Designing a minibinder against a DUF3846 domain-containing protein

The target is a DUF3846 domain-containing protein, or possibly one domain of it, with this sequence: MALHIRTNLQTTIVNQTTNPDYFYAEDAEDGDIGMTLPAMQKLVGGFIETVRLAKPVVVEKVSYAWLVINEEGKLSGLAFNAIATKLAKLDNSIGISDVIVGDALLLEHGEIN

The site spans target strands (L3, I5, L9, T11 to I13, V57 to V59, L106), helical residues (A82, I83, K86, L87, L90, D91) and the loop residues K55 and E60.

We begin with a 75-residue minibinder that cannot be placed reliably on the target: QNEEDADNVKARLALFAILIAKMDAPDERIYATQDKDKGTVTVTSAPADAVDDDDAETTTYTIDELREAFEEFLQ

Nothing here is measured in a laboratory: structures and binding effects alike are computed predictions. Each mutant is built from the template, the best design so far, and compared with it.

1. What happens with E28->D in a binder loop and Y31->A in its first strand? Without a dependable starting pose, we cannot say what either old residue touches. Prediction: The mutant outperforms the starting design in silico and becomes the template. A credible pose appears, with A31 against target V58 and D28 grazing target K55. Removing the bulky ring may let the strand approach the target, although the two changes are not tested separately.

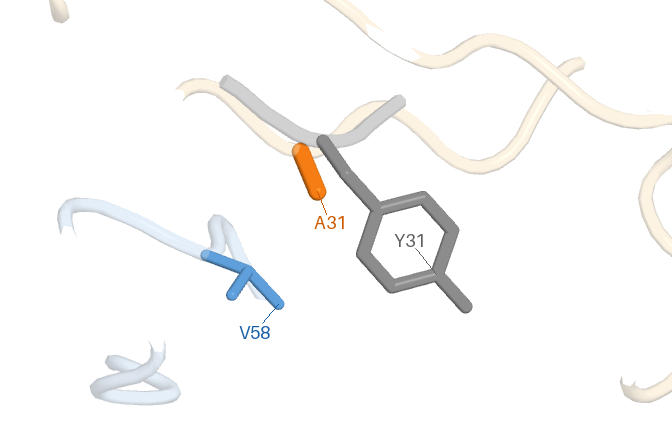
Y31->A is shown beside target V58, with the old side chain gray, the new one orange and the target blue. In every panel, a dashed line is a polar contact in that particular model; some don't hold up in repeat predictions, and the text doesn't count them.

2. In the first helix, A14 only brushes target V59, while K22 lies against target L90. What do A14->M and K22->M do? Prediction: Together they outperform the template in silico, and both are kept. M14 meets target V59 and E60, and M22 meets target L87, L90 and D91. The backbone of binder P26 gains a hydrogen bond to target K55, while binder L15 leaves target L3. The flexible, nonpolar methionines probably cover more hydrophobic surface between them.

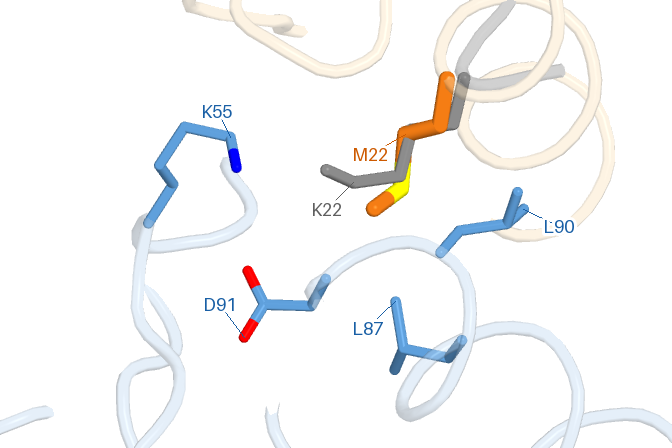
K22->M is shown with target K55, L87, L90 and D91.

3. Binder L15 touches target I5, the P26 backbone bonds to target K55, and A31 rests on target V58. How do L15->V, P26->W and A31->L fare? Prediction: This mutant underperforms by a wide margin in silico and is discarded. No reliable pose remains to inspect. Shorter reach at 15, a freer, bulkier loop at 26 or crowding at 31 could each be responsible.

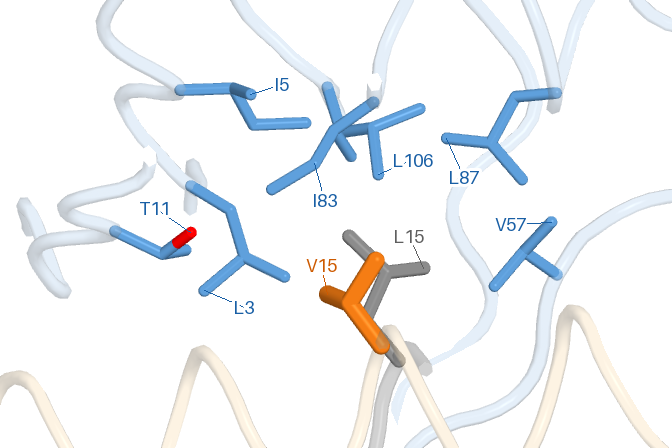
L15->V is shown among target L3, I5, T11, V57, I83, L87 and L106.

4. In the first strand, A32 forms backbone-to-backbone hydrogen bonds with target V58 and E60. What would you expect from A32->M? Prediction: Methionine underperforms alanine in silico, so A32 stays. The hydrogen bonds persist and M32 adds packing against target V59, so the contacts alone do not explain the decline. Perhaps a long side chain fits awkwardly where the strands pair.

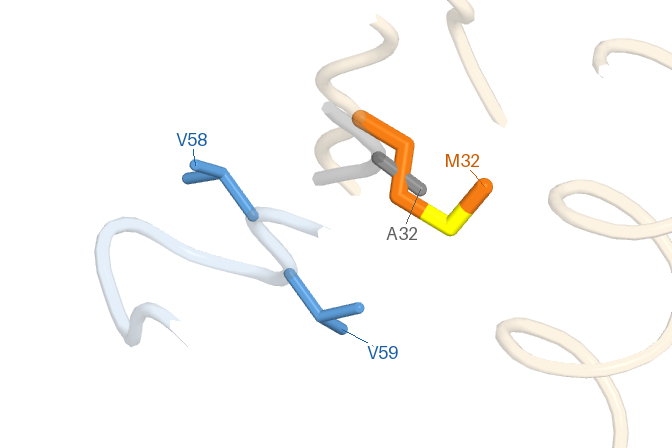
A32->M is shown with target V58 and V59.

5. What about L19->I with A32->P? L19, in the first helix, sits against target K86 and L87, while A32 pairs with target V58 and E60. Prediction: In silico the pair underperforms, and the template stands. I19 adds target I83, but P32 loses the strand hydrogen bonds. Binder L15 gains target L3, while binder M22 and F73 lose target L87 and A82, respectively. Proline has no backbone NH to donate, making it the likelier cause, though isoleucine may contribute.

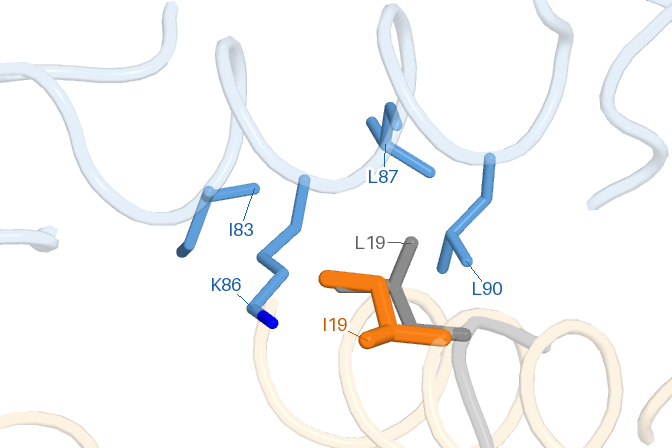
L19->I is shown with target I83, K86, L87 and L90.

6. The binder loop residues K38 and V51 make no lasting contact with the target. Do K38->A and V51->K matter? Prediction: The mutant roughly ties with the template in silico and is not adopted. Neither new residue engages the target, so moving a positive charge between these positions presumably leaves the interface alone.

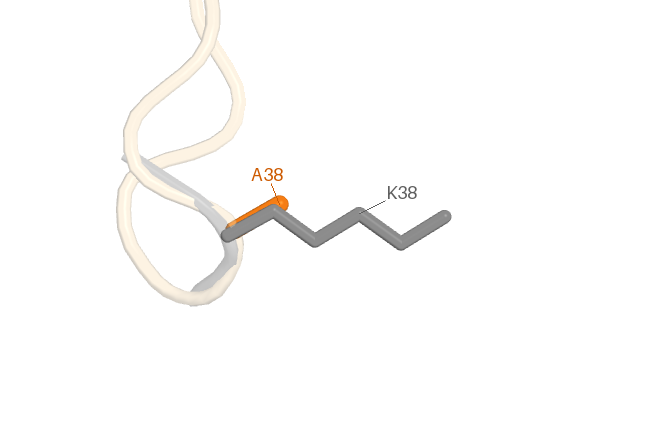
K38->A is shown with no target residue near enough to draw.

7. F70, in the second helix, leans on target L9 and I83. How does the larger ring of F70->W compare? Prediction: The two perform about equally in silico, and F70 remains. W70 touches the same residues. Binder I30 gains a backbone hydrogen bond with target V58, while binder F73 loses target K86. These shifts may cancel, and the extra ring area seems to add little.

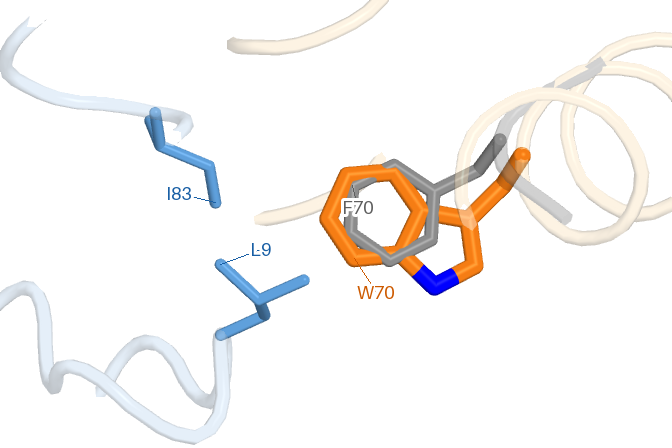
F70->W is shown with target L9 and I83.

8. In the first helix, K10 has no regular partner and R12 touches target T11; in the second, F70 meets target L9 and I83. What follows from K10->Y, R12->M and F70->M? Prediction: The trio outperforms in silico, giving a new template. Y10 makes no lasting contact, M12 skims target L9, Q10 and T11, and M70 keeps only target L9. Binder L15 and L19 gain target L3 and I83, respectively, and the D28 backbone bonds to target K55, while binder I18 and M22 loosen from target V57 and L87. The binder may settle more favorably overall, but no single change can claim the credit.

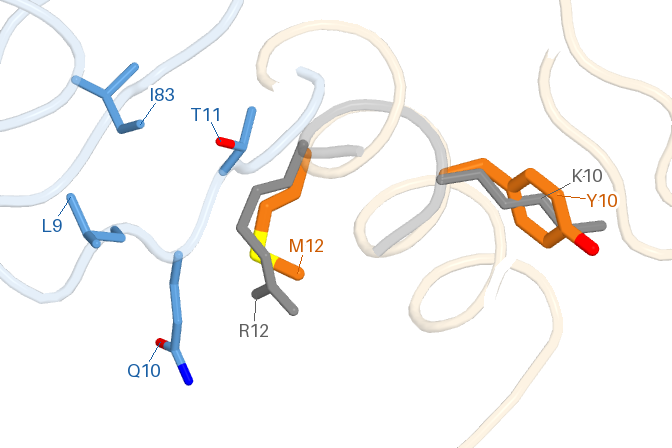
R12->M and K10->Y are shown with target L9, Q10, T11 and I83.

9. Along the first helix, E4 has no stable contact, M14 covers target V59 and E60, and L15 nestles against target L3, I5 and L106. Where do E4->R, M14->A and L15->M lead? Prediction: They underperform in silico and are dropped. R4 reaches target T18, but A14 merely grazes target V59 and M15 retains only target L106. Binder D28 and M70 also lose their holds on target K55 and L9. The lost packing plausibly outweighs gains at binder I18, M22 and F73.

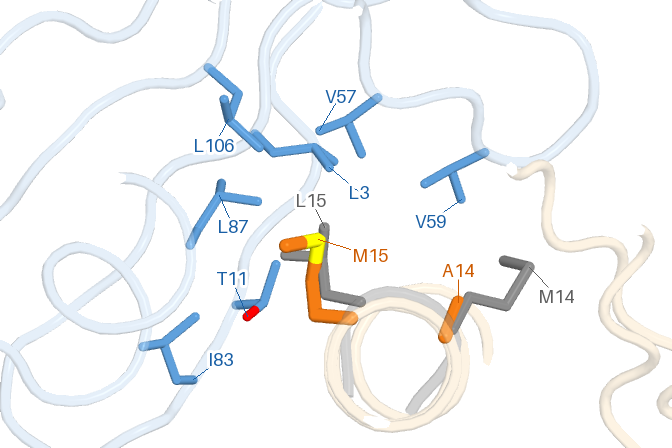
L15->M and M14->A are shown with target L3, T11, V57, V59, I83, L87 and L106.

10. A11, in the first helix, rests on target I13. What does the long, charged side chain of A11->R bring? Prediction: Performance in silico is essentially unchanged, so A11 stays. R11 lies along target T11 and I13 and hydrogen bonds to the T11 backbone. Binder N8, however, loses target T12 and its bond to the target I13 backbone, and packing shifts around binder L15 and L19. One polar contact appears to replace another.

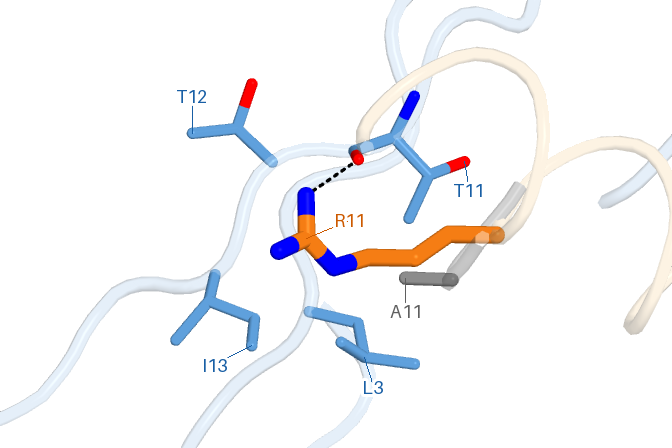
A11->R is shown with target L3, T11, T12 and I13.

11. What if A11->R comes with T59->R? A11 touches target I13, while binder T59, in the third strand, has no steady partner. Prediction: This pair comes out about level in silico, and neither change is kept. R11 repeats its contacts, binder N8 again loses its hydrogen bond, and binder L15 trades target L3 and L106 for T11 and I83. R59 does not engage the target, so the same exchange probably applies.

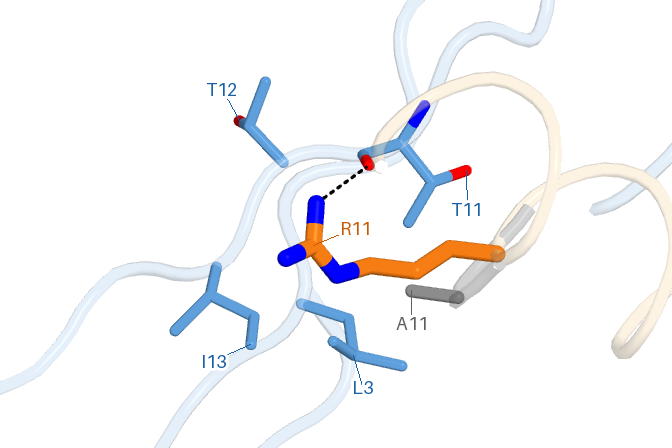
A11->R in this mutant is shown beside target L3, T11, T12 and I13.

12. T33, in the first strand, lightly touches target E60. How is T33->E received? Prediction: It roughly matches the template in silico and is left behind. E33 lies against target K61 but also brings its negative charge near target E60. Contact with the lysine may offset repulsion from the glutamate.

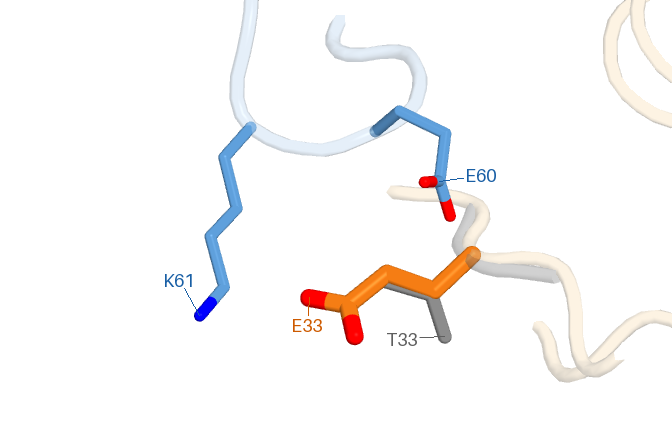
T33->E is shown with target E60 and K61.

13. I18, in the first helix, skims target V57, V58 and V59, and the P26 backbone bonds to target K55. What comes of I18->S with P26->E? Prediction: The mutant underperforms in silico, leaving the template in place. S18 grazes only target V57, while E26 keeps the backbone bond. Binder D28 loses its bond to target K55, binder M22 leaves target D91, and binder L15 shifts from target L3 toward I83 and L87. Reduced nonpolar cover, a less rigid loop or both could account for this.

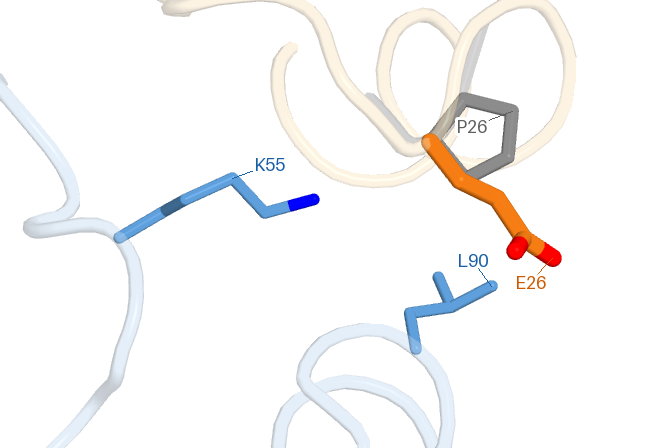
P26->E is shown with target K55 and L90.

14. With P26 bonded to target K55 and T33 just reaching target E60, how do P26->M and T33->K perform? Prediction: In silico they underperform, and both are set aside. M26 keeps the bond and adds target L90, but K33 only brushes target E60 despite its opposite charge. Packing shifts at binder L15 and I18, D28 loses its bond to target K55, and M70 leaves target L9. Proline's rigidity may help position the loop, though it is not tested alone.

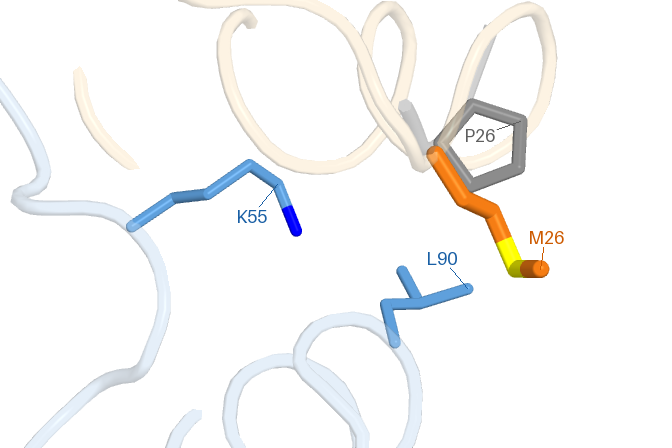
P26->M is shown with target K55 and L90.

15. In the first helix, D7 grazes target I13 and L15 contacts target L3, I5 and L106. What is your guess for D7->E with L15->D? Prediction: This mutant underperforms severely in silico and is rejected. It can no longer be positioned with confidence. The probable cause is the cost of burying a charged aspartate among nonpolar side chains, although the milder change at 7 cannot be excluded.

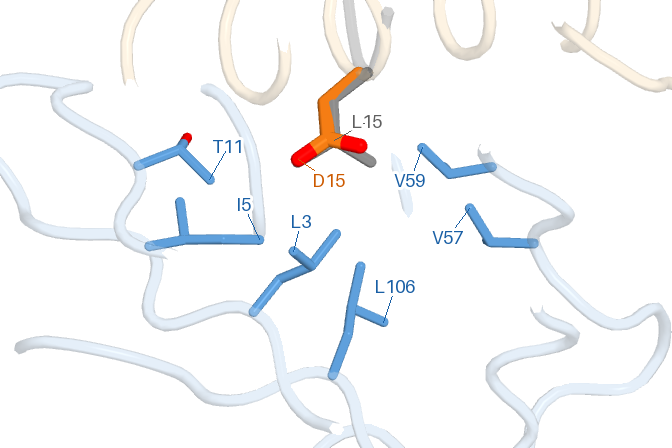
L15->D, laid onto the template's pose, is shown with target L3, I5, T11, V57, V59 and L106.

16. F73, in the second helix, presses against target K86. What does the smaller side chain of F73->V do? Prediction: Valine outperforms phenylalanine in silico and enters the template. V73 hardly reaches target K86, but neighboring binder L74 now meets target A82 and I83. Binder L15 and L19 give up target L106 and I83, respectively. Removing the ring may let L74 settle against the target helix.

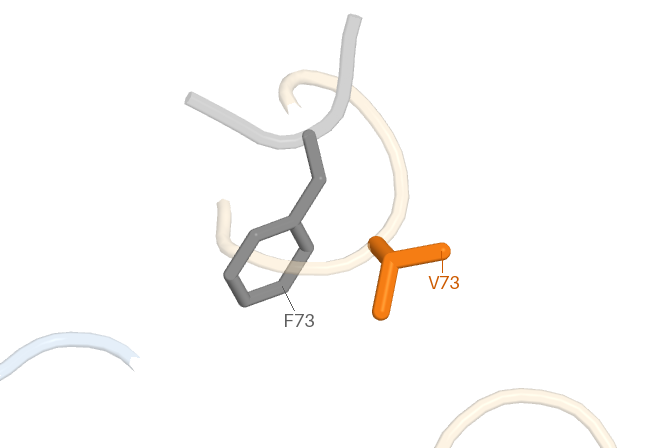
F73->V is shown with the old binder laid onto the new pose and no target residue near enough to draw.

17. Binder D7, I18 and the terminal Q75 make only glancing contacts, with target I13, V57 to V59, and K86, respectively. What happens with D7->N, I18->R and Q75->F? Prediction: The combination underperforms in silico and is not retained. N7 still grazes target I13, and F75 finds no stable partner. R18 lies on target V57 and bonds to the target P56 backbone, but binder P26 and D28 both lose their bonds to target K55. Arginine may displace that loop, although its effect is not isolated.

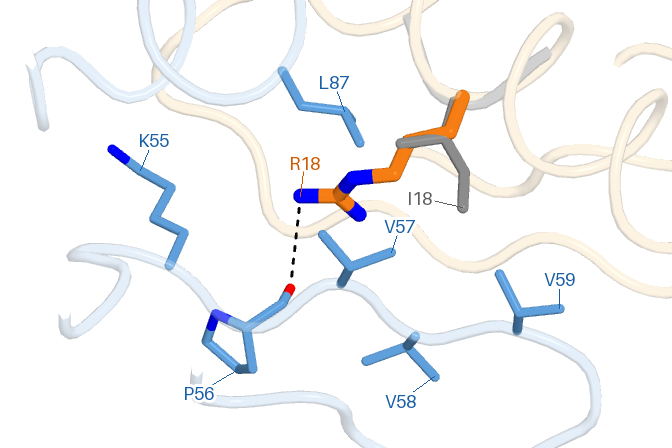
I18->R is shown with target K55, P56, V57, V58, V59 and L87.

18. E72, in the second helix, has no persistent target contact. Does the charge reversal E72->K make a difference? Prediction: The mutant is about on par in silico, and E72 stays. K72 also lacks a partner, which suggests that charge here matters little to the interface.

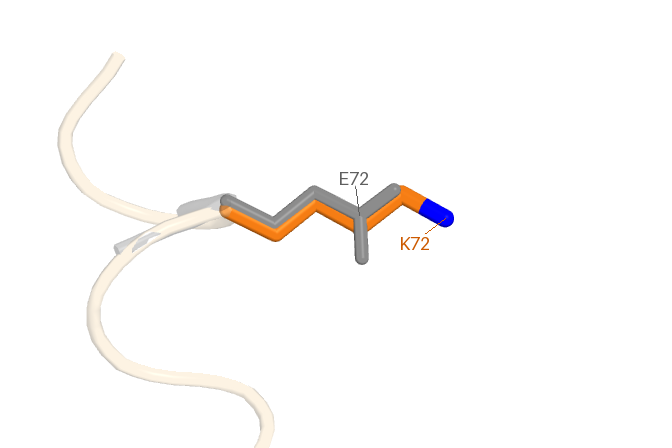
E72->K is shown with no target residue near enough to draw.

19. Q1, at the binder's N terminus, has no persistent target contact. Does Q1->S make a difference? Prediction: The mutant outperforms the template in silico and replaces it. S1 makes no lasting contact either, so the contacts do not explain the gain.

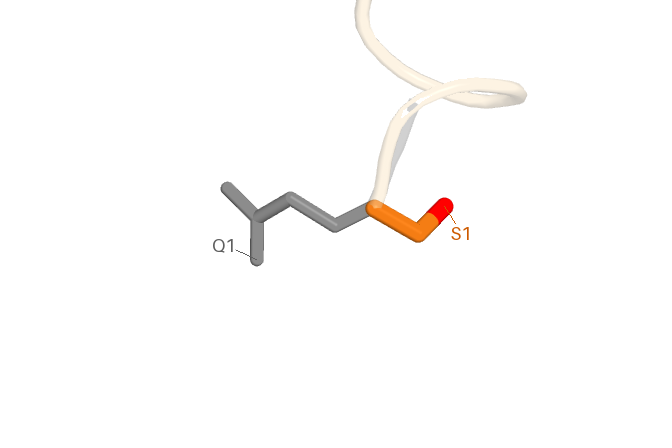
Q1->S is shown with no target residue near enough to draw.

The best design is mutant 19, which far outperforms the start in silico and has a confidently predicted interface. It carries Q1->S, K10->Y, R12->M, A14->M, K22->M, E28->D, Y31->A, F70->M and F73->V.

Its sequence is: SNEEDADNVYAMLMLFAILIAMMDAPDDRIAATQDKDKGTVTVTSAPADAVDDDDAETTTYTIDELREAMEEVLQ

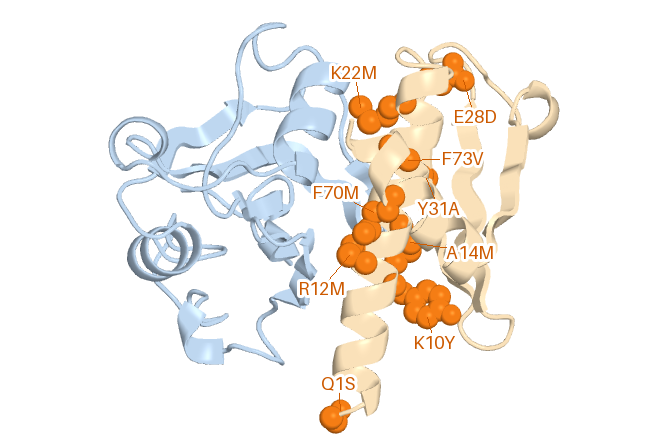
The whole final complex is shown with the target pale blue, the binder pale orange and the side chains that differ from the start as orange spheres.

So what does this target want? The predictions favor a nonpolar face on the binder's first helix: M12 on target L9, M14 on target V59 and E60, L15 on target L3 and I5, and F16, L19, M22 and M23 along the target helix from I83 to D91. Binder N8 and A11 hold target I13, by a hydrogen bond and by packing, respectively. In the second helix, M70 and L74 cover target L9, with L74 also reaching target A82 and I83, and valine is preferred to phenylalanine at 73.

The predictions also favor small side chains at binder 31 and 32, where the strand pairs with target V58 and E60. Backbone hydrogen bonds flank this pairing, from binder Q34 to target E60 and from binder P26 and D28 to target K55. They argue against methionine or proline at 32 and against replacing binder L15, I18 or P26, although only A32->M among these is tested alone. Charge changes away from the interface bring little predicted benefit, and so do new contacts that simply displace existing ones.